# Engineering an antibody Fv against ClpS

The target is the ATP-dependent Clp protease adapter protein ClpS from Actinomycetes.

Target sequence: MTAESAPGTRSQAQVLERPQTTRRWCTVVHDDPVNTMSYVTWVFRSYFGFSKAVARARMLEVHTRGRAVVSRGARERMEVDVAAMHSYGLRATLEPLGADGEPGSDPAGAGA

Starting Fv: VH: QITLKESGPTLVKPTQTLTLTCTVSGFSLTIYNVHWIRQPPGKALEWLGVITNRGQTAYNAAFMSRLTITKDNSKNQVVLTMNNMDPVDTATYYCARDTRTPSYFAYWGQGTLVTVSS VL: DIQMTQSPSSLSASVGDRVTITCKASQDIDEALAWYQQKPGKAPKLLIYDASTRHTGVPDRFSGSGYGTDFTFTISSLQPEDIATYFCQQYFLQPLTFGQGTKLEIK

Predicted starting complex, target first:
């Protein structure tokens, strides 16, 4: 679906341009040999406000899959989250989201 | 059945390098982490370090300068190397598998006593 | 490093007695605490993890409680085979650290 809209001085029904292509980004936490599973779970609860169950699920993803997405959003917000993870001693990267909403895939296309 | 077994010399002279091998069975080193832990006679256990399923290592800072942990996944072996042994390093050395969540140990080797003396 | 201080260092009790051992962490470790039993010449045996969860096959006379810094291990009715040293371990931060142990004897 490739609706184009032209902003301007018209009714809301006339503004159908695809939103600005601000790339959505994510914070990815990676497995490391130093930070224990208990500590990583605590960091996720403390910083992101996750419930214990959600924090543990993300921590298990990090451990079993080597990495987990812990937040998604605008680049500037994700830079803050990545810096926060570094301040807790975790390994984290800022990664662009692809068309499927996951890191490491192609960017969302302008259409087919 | 999950087993771990430590092997290597039981007597080492001061300044020599200790090499211990942990041979594992019943689980894959590509899935689980293995730790080395020692116990001086009559004293508390001391955690030495870990090698992860991905081959990354972390060491207790007190031993880091003289400690190396390596593994060979295909041989089911985890190797501890500790340089510059001293009589205070006399201890029973264990390898243990963590449960992946969290780092507590349901599976231990039988342990091997290493005596460091002239 | 997180220090684990265990009390008492030794105790003597009779069969059927309730036995209590405490472990104090030098900082908050949530529930990241395990209890072990160790008999002479043997590797430690895991009894309790996450402060209060019994490991598979551990008799229900063994229990644990606590959160944060103060933890308690209890044997509700001491049996002759419970002669051993008991110790705690924290797994909140590396290095993983262990209590010095409590030697339990039967009168």
């Amino acid at each position: 679906m490739t609706a184009e809209s032209a902003p301007g001085t018209r009714s809301q029904a006339q503004v159908l341009e695809r939103p600005q292509t601000t790339r959505r980004w994510c914070t990815v936490v990676h497995d490391d040999p130093v930070n224990t599973m208990s500590y990583v779970t605590w960091v996720f609860r403390s910083y992101f406000g996750f419930s214990k169950a959600v924090a543990r699920a993300r921590m298990l993803e990090v451990h079993t899959r080597g990495r987990a997405v812990v937040s998604r959003g605008a680049r500037e917000r994700m830079e803050v989250d990545v810096a926060a993870m570094h301040s807790y001693g975790l390994r984290a990267t800022l990664e662009p989201l692809g068309a499927d909403g996951e890191p490491g895939s192609d960017p969302a296309g302008a259409g087919a | 059945q999950i087993t771990l077994k430590e092997s290597g010399p039981t007597l080492v002279k001061p300044t020599q390098t200790l090499t211990l091998t942990c041979t594992v069975s019943g689980f894959s080193l590509t899935i689980y982490n293995v730790h080395w832990i020692r116990q001086p006679p009559g004293k508390a256990l001391e955690w030495l370090g870990v090698i992860t399923n991905r081959g990354q290592t972390a060491y207790n800072a007190a031993f880091m300068s003289r400690l190396t942990i390596t593994k060979d996944n295909s041989k089911n072996q985890v190797v501890l190397t500790m340089n510059n042994m001293d009589p205070v390093d006399t201890a029973t050395y264990y390898c243990a598998r963590d449960t992946r969540t969290p780092s507590y140990f349901a599976y231990w080797g039988q342990g091997t006593l290493v005596t460091v003396s002239s | 490093d997180i220090q684990m201080t265990q009390s008492p260092s030794s105790l003597s009790a009779s069969v059927g007695d309730r036995v209590t051992i405490t472990c104090k962490a030098s900082q908050d470790i949530d529930e990241a605490l395990a209890w072990y039993q160790q008999k002479p010449g043997k590797a430690p045996k895991l009894l309790i993890y996450d402060a209060s969860t019994r490991h598979t096959g551990v008799p229900d006379r063994f229990s644990g409680s606590g959160y944060g810094t103060d933890f308690t291990f209890t044997i509700s009715s001491l049996q002759p085979e419970d002669i051993a040293t008991y110790f705690c371990q924290q797994y909140f931060l590396q290095p993983l650290t262990f209590g010095q142990g409590t030697k339990l004897e039967i009168k």

All structures and effects on binding described here are computed predictions, presumably reasonable estimates but not measurements.

## Variant 1: L:Phe92Val

The swap L:Phe92Val in CDR-L3 ranks far worse than the starting design. (H: and L: mark the binder's heavy and light chains, target residues carry no prefix, and each chain is numbered sequentially.)

L:Phe92 rests against target Ser38, Tyr39 and Trp42 while its backbone hydrogen-bonds to Thr36. With valine, the Fv has no reliably predicted placement on the target. A short, branched side chain probably cannot cover this aromatic helix face. The starting design remains the incumbent, the best design so far.

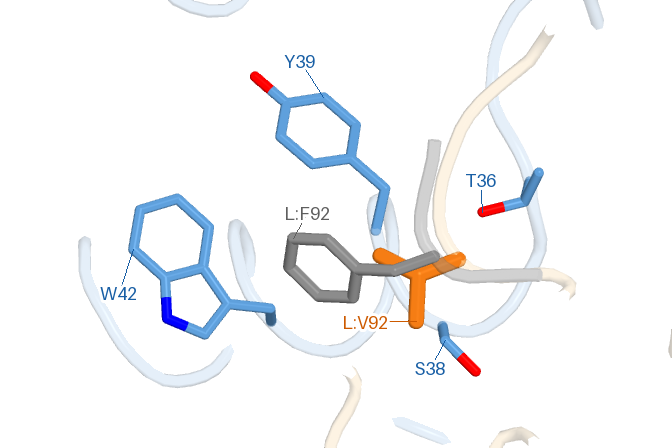
L:Phe92Val, with the old side chain in gray, the new one in orange, and target Thr36, Ser38, Tyr39 and Trp42 in blue. Throughout, dashed lines are the polar contacts of just the one model drawn; the description keeps to bonds found in a majority of the models.

## Variant 2: L:Phe92Leu

With L:Phe92Leu, predicted affinity falls steeply. Leucine is longer than valine and still hydrophobic, yet the binding mode again becomes uncertain. Together, the two swaps suggest that hydrophobicity alone is insufficient beside target Tyr39 and Trp42, and that the broad, flat ring matters. L:Phe92 stays.

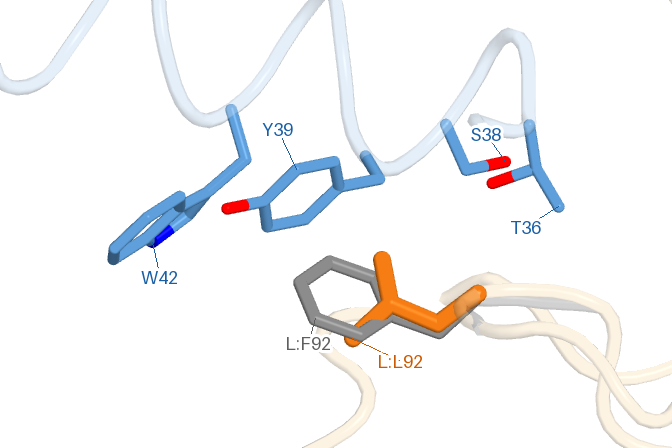
L:Phe92Leu overlaid on the incumbent's pose, with target Thr36, Ser38, Tyr39 and Trp42.

## Variant 3: H:Asn33Arg

H:Asn33Arg, in CDR-H1, outperforms the incumbent in silico and is carried forward. The asparagine only grazes target His63. Arginine lies against that histidine, forms a salt bridge with Asp31 and hydrogen-bonds to the backbone of Asp32. A long, positive side chain is a natural partner for this acidic loop, although this swap alone cannot separate the value of charge from that of reach.

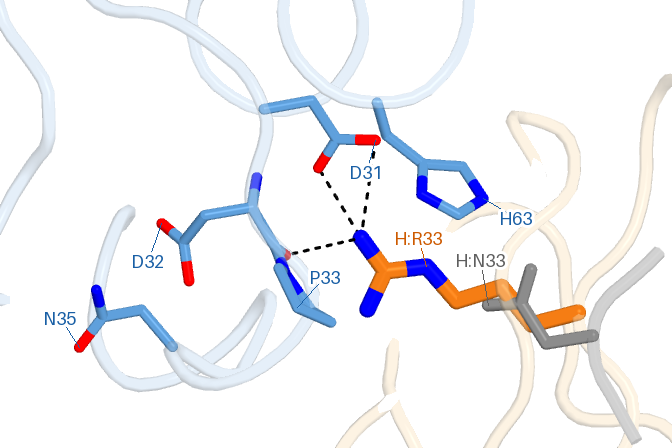
H:Asn33Arg with target Asp31, Asp32, Pro33, Asn35 and His63.

## Variant 4: H:Arg100Phe

Predicted affinity is essentially unchanged by H:Arg100Phe in CDR-H3. Arginine makes glancing contact with target Met37, Leu60, His63 and Thr64, whereas phenylalanine settles against Leu60 and Thr64. A ring suits those nonpolar surfaces, but the closer fit brings no evident net benefit, and H:Arg100 is retained.

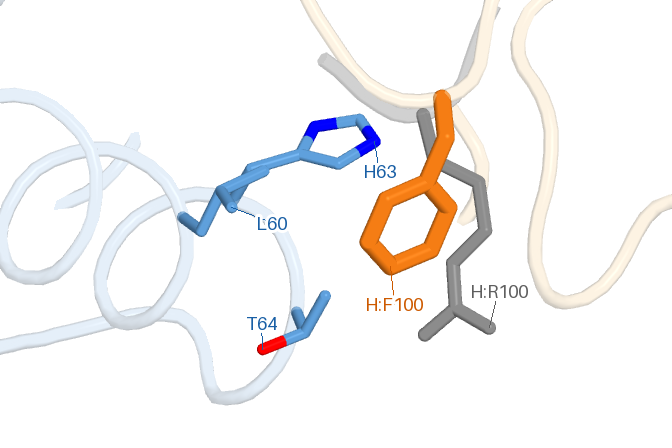
H:Arg100Phe with target Leu60, His63 and Thr64.

## Variant 5: H:Ser103Tyr

The CDR-H3 variant H:Ser103Tyr ranks about level with the incumbent. Serine just brushes target Met37, and the larger tyrosine leans on Thr36. The position evidently has room for a ring, but filling available space is not necessarily an improvement. The swap is not kept.

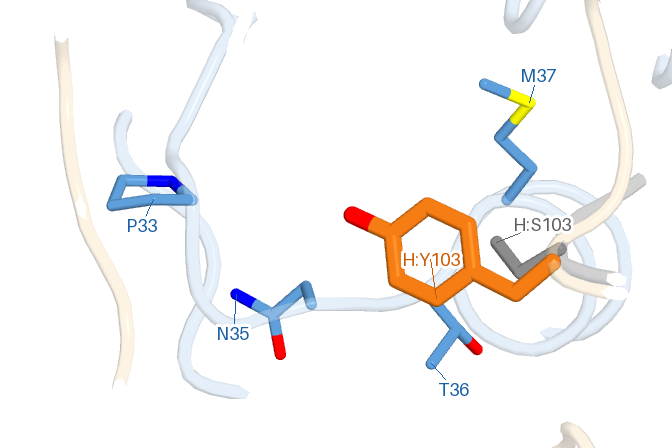
H:Ser103Tyr with target Pro33, Asn35, Thr36 and Met37.

## Variant 6: H:Ile31Glu

With H:Ile31Glu in CDR-H1, predicted affinity rises, and this variant becomes the incumbent. Both residues make only marginal contact with target His63, so the contacts do not explain the gain. One possibility is that a charged side chain suits the watery rim of the interface better than a hydrophobic one.

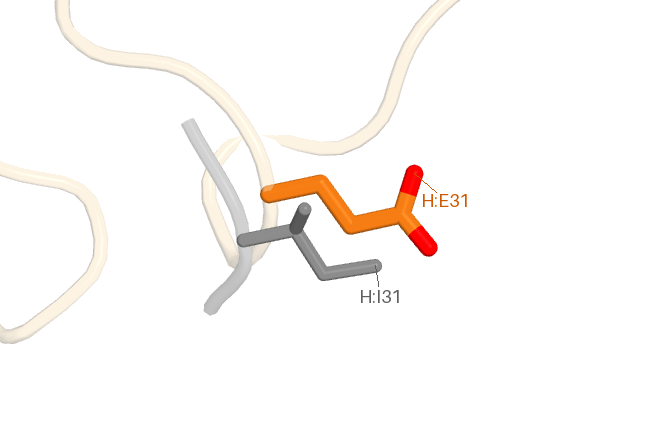
H:Ile31Glu, with no target residue near enough to be drawn.

## Variant 7: H:Asn53Leu

H:Asn53Leu, in CDR-H2, performs much like the incumbent in silico. Asparagine skims target His63, and leucine skims both His63 and Thr64, while neighboring H:Arg54 adds packing against target Asp31. Neither residue at H:53 engages the target closely here, which may be why polarity matters little. H:Asn53 stays.

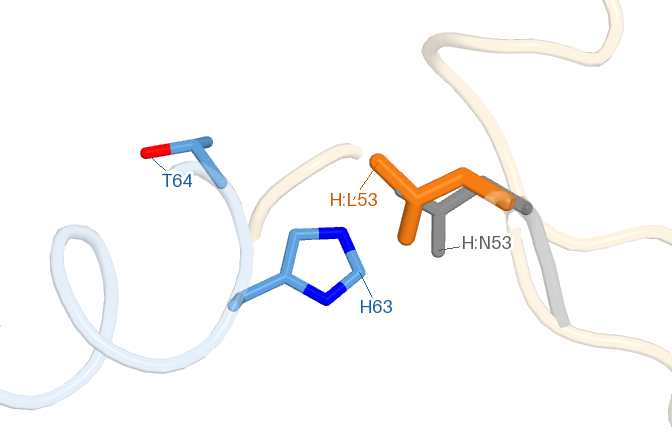
H:Asn53Leu with target His63 and Thr64.

## Variant 8: H:Gln56Arg

The CDR-H2 swap H:Gln56Arg underperforms in silico and is discarded. Arginine preserves the glutamine's contact with target Pro33, but brings a positive charge close to target Arg91. Repulsion is the likely cost. Even beside an acidic loop, an added charge has to suit all of its neighbors.

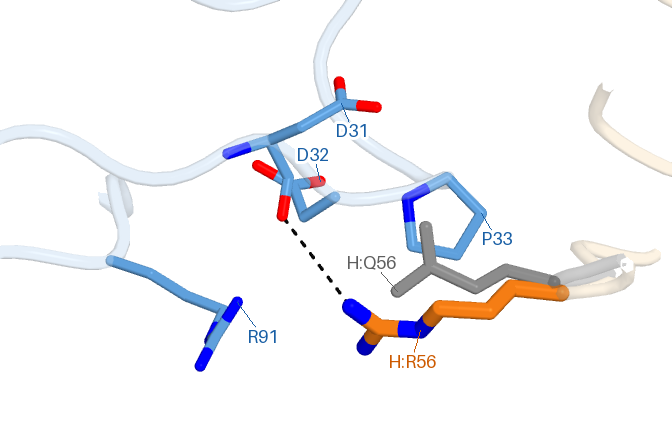
H:Gln56Arg with target Asp31, Asp32, Pro33 and Arg91.

## Variant 9: H:Arg54Leu

H:Arg54Leu, in CDR-H2, ranks far worse than the incumbent. The arginine forms a salt bridge with target Asp31 and hydrogen-bonds to the backbone of His63 and Thr64, linking the acidic loop to the end of a helix. A leucine side chain can do neither job, and no dependable complex is predicted. H:Arg54 appears to be a polar anchor and is retained.

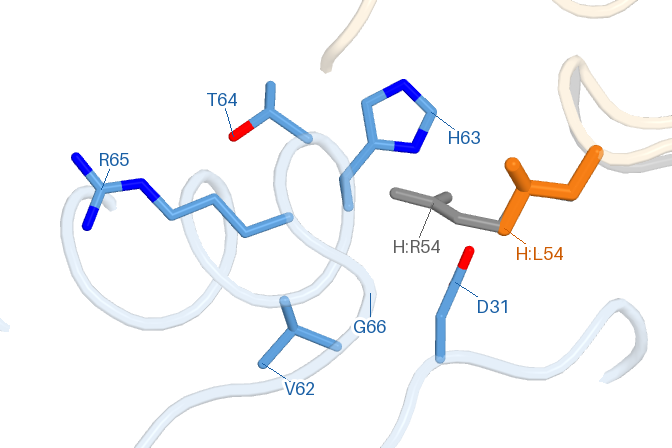
H:Arg54Leu overlaid on the incumbent's pose, with target Asp31 and Val62 through Gly66.

## Variant 10: H:Thr99Asp

Predicted affinity holds roughly steady with H:Thr99Asp in CDR-H3. Threonine and aspartate both lie at the edge of contact with target Met37, and the new charge finds no target partner. H:Arg54 picks up a contact with target Gly66, to no apparent effect. The incumbent stands.

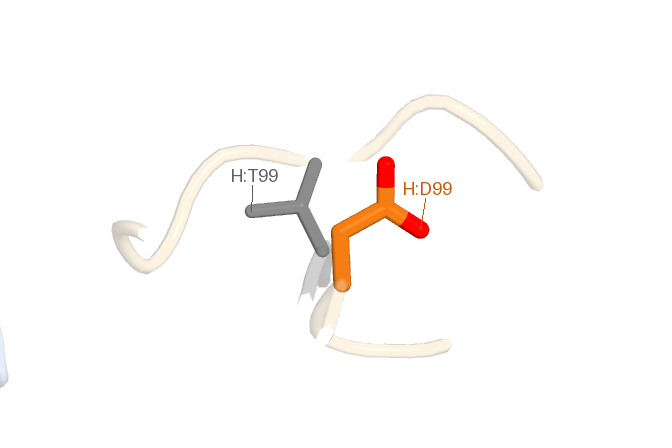
H:Thr99Asp, with no target residue close enough to show.

## Variant 11: H:Thr101Phe

The CDR-H3 swap H:Thr101Phe ranks about the same as the incumbent. Threonine, which lies against target Arg56 in the starting design, now only grazes Met37. Phenylalanine reaches Arg56, and aromatic rings often pair well with arginine, but this contact yields no clear advantage. The swap is set aside.

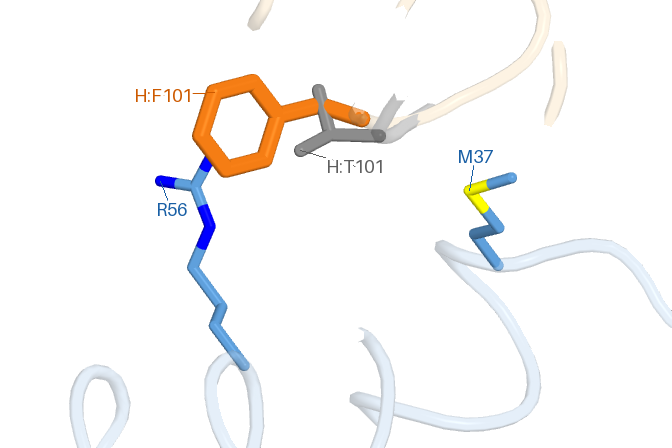
H:Thr101Phe with target Met37 and Arg56.

## Variant 12: H:Glu31Asp

H:Glu31Asp leaves predicted affinity about where it is. Glutamate lightly touches target His63, while the shorter aspartate has no persistent target contact. Their equivalence suggests that the gain in variant 6 comes from adding negative charge or removing isoleucine, rather than from a specific side-chain contact. H:Glu31 stays.

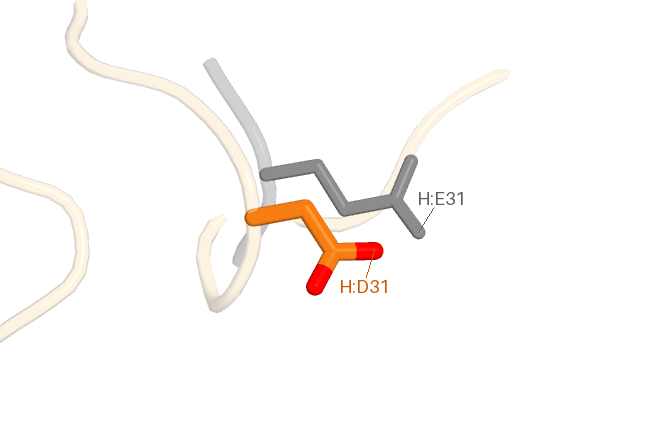
H:Glu31Asp, with no target residue within drawing range.

## Variant 13: H:Thr99Asp/H:Thr101Ser/L:Tyr91His

The combination H:Thr99Asp/H:Thr101Ser/L:Tyr91His ranks better, and all three swaps enter the incumbent. In CDR-H3, both threonines only brush target Met37. H:Asp99 makes no lasting target contact, whereas H:Ser101 hydrogen-bonds to Arg56. In CDR-L3, L:Tyr91 bonds through its backbone to target Thr36, while L:His91 hydrogen-bonds to Ser38 through both backbone and side chain.

Compact polar residues plausibly fit these polar partners well. H:Thr99Asp is neutral alone, which points toward the other swaps or a joint effect, but this comparison cannot divide the credit.

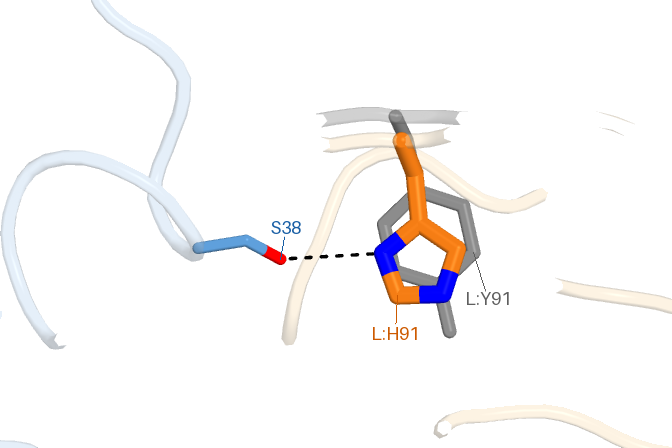
L:Tyr91His with target Ser38.

## Variant 14: H:Asn53Leu/H:Gln56Arg/H:Arg100Phe

With H:Asn53Leu/H:Gln56Arg/H:Arg100Phe, predicted affinity falls, and none of the swaps is kept. H:Asn53 now hydrogen-bonds to the backbone of target His63, a bond that leucine gives up. H:Phe100 replaces loose contacts with closer packing against Leu60, His63 and Thr64. H:Arg56 keeps the Pro33 contact and adds a hydrogen bond to the Asp31 backbone, but again sits near target Arg91.

Variant 8 makes that repulsion a reasonable suspect, though the lost bond at H:53 may also contribute.

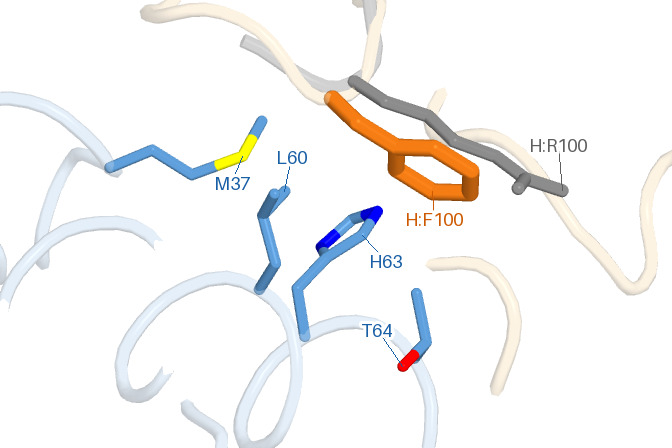
H:Arg100Phe with target Met37, Leu60, His63 and Thr64.

## Variant 15: H:Arg33Met

H:Arg33Met roughly matches the incumbent in silico. Methionine loses the salt bridge to target Asp31 and the hydrogen bond to the Asp32 backbone, yet still lies against His63. This refines the reading of variant 3: a long side chain may matter more than a positive charge, since the salt bridge is dispensable in this background. With no gain from the swap, H:Arg33 stays.

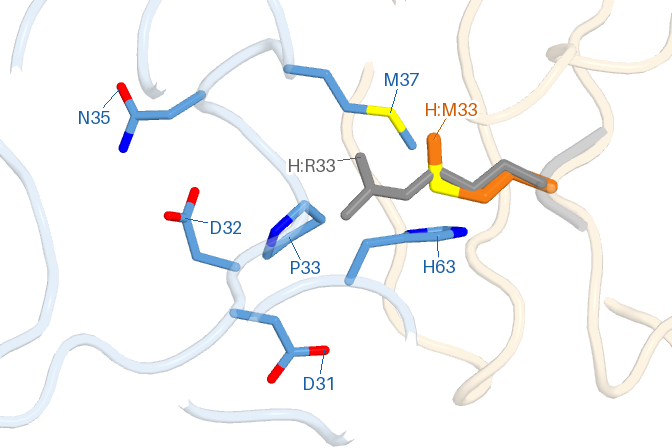
H:Arg33Met with target Asp31, Asp32, Pro33, Asn35, Met37 and His63.

## Variant 16: H:Ala58Leu

The CDR-H2 swap H:Ala58Leu underperforms by a wide margin in silico. Alanine fits against target Pro33 and Val34, while leucine holds only Val34. The disturbance spreads: H:Arg54 loses its hydrogen bond to the Thr64 backbone, and L:Gln94 loses both its packing against Val34 and its bond to that residue's backbone. The larger side chain probably wedges a snug interface apart. H:Ala58 is retained.

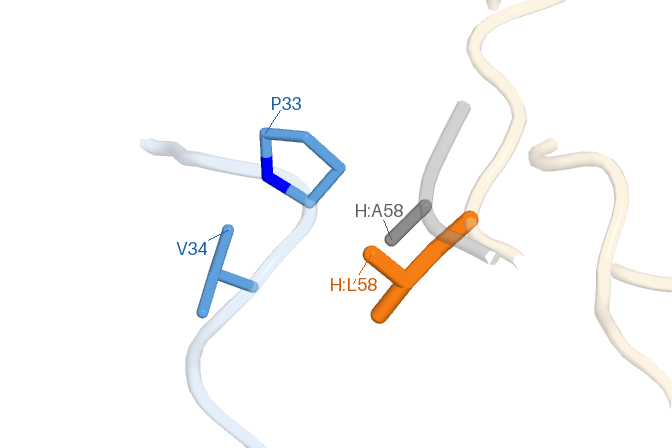
H:Ala58Leu with target Pro33 and Val34.

## Variant 17: H:Pro102Ser

H:Pro102Ser, in CDR-H3, outperforms the incumbent in silico and is adopted. Locally, contact diminishes, since proline rests on target Ser38 and serine merely grazes Met37. L:His91 also loses its backbone hydrogen bond to Ser38.

The gains lie elsewhere. The H:Glu31 backbone hydrogen-bonds to target His63, H:Arg100 settles against Leu60, and H:Ser103 meets Thr36. Releasing proline's backbone constraint may let the loop and its neighbors seat more comfortably.

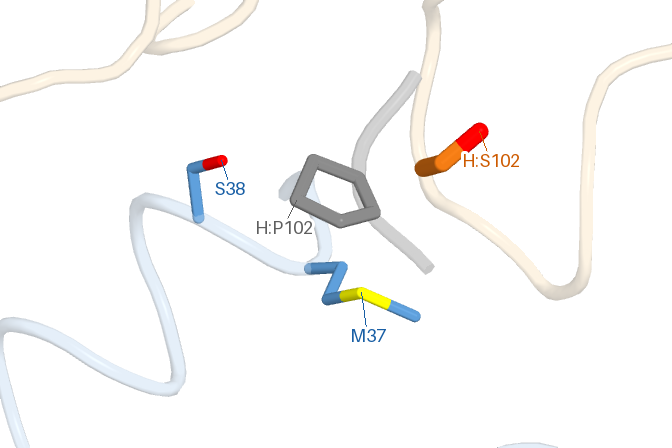
H:Pro102Ser with target Met37 and Ser38.

## Variant 18: L:His91Tyr

The reversion L:His91Tyr ranks worse, so histidine stays. Both residues hydrogen-bond through their backbone to target Thr36, but only histidine adds a side-chain bond to Ser38. With tyrosine, H:Arg33 gains contact with Met37 and H:Ser101 bonds to Arg56. However, the hydrogen bonds from H:Glu31 to His63 and from H:Arg33 to Asp32 disappear, as does the packing of H:Arg100 against Leu60.

This variant isolates one swap from variant 13 and shows that L:His91 contributes in the present background, probably through Ser38 and the seating of the heavy-chain loops.

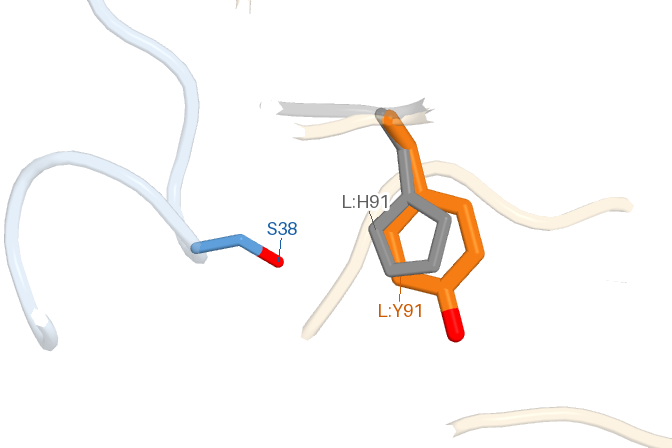
L:His91Tyr with target Ser38.

## The resulting design

The best design overall is variant 17, which ranks far better than the start and has a confidently predicted interface. It carries H:Ile31Glu/H:Asn33Arg/H:Thr99Asp/H:Thr101Ser/H:Pro102Ser/L:Tyr91His.

Final Fv: VH: QITLKESGPTLVKPTQTLTLTCTVSGFSLTEYRVHWIRQPPGKALEWLGVITNRGQTAYNAAFMSRLTITKDNSKNQVVLTMNNMDPVDTATYYCARDDRSSSYFAYWGQGTLVTVSS VL: DIQMTQSPSSLSASVGDRVTITCKASQDIDEALAWYQQKPGKAPKLLIYDASTRHTGVPDRFSGSGYGTDFTFTISSLQPEDIATYFCQQHFLQPLTFGQGTKLEIK

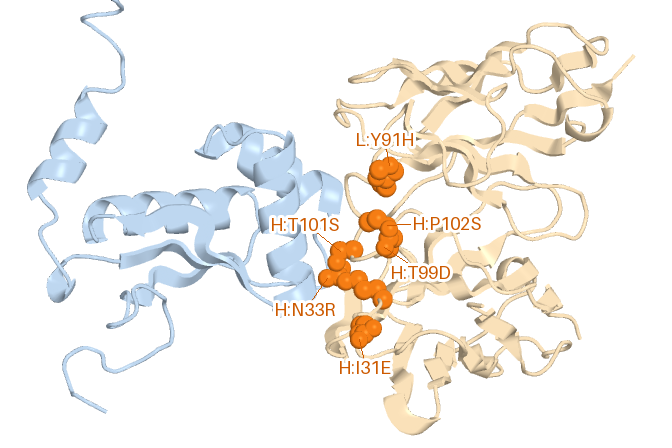
The whole final complex, with the target in pale blue, the binder in pale orange, and side chains that differ from the start as orange spheres.

## What ClpS wants from a binder

The predictions favor three features most strongly: an aromatic ring at L:92 against target Ser38, Tyr39 and Trp42; an arginine at H:54 linking Asp31 to the backbone of His63 and Thr64; and a small residue at H:58 beside Pro33 and Val34. Around this core, H:Thr52, H:Gln56 and L:Gln94 hold the Pro33 loop, and L:Leu93 meets Tyr39. L:Glu31 and L:Asp50 form salt bridges with target Lys52 and Arg56, respectively. Of these supporting positions, only H:56 is tested.

The predictions also favor a long side chain at H:33, whether arginine or methionine, an acidic residue at H:31, histidine over tyrosine at L:91, and serine over proline at H:102. In the final model, H:Ser101 hydrogen-bonds to target His63 and the Met37 backbone, although its individual contribution is unresolved.

The changes to avoid, by the same predictions, are aliphatic replacements at L:92, loss of the arginine at H:54, bulk at H:58, and positive charge at H:56 near target Arg91. Aromatic swaps at H:100, H:101 or H:103 add packing without raising predicted affinity, so a new contact is best judged by its effect on the whole interface.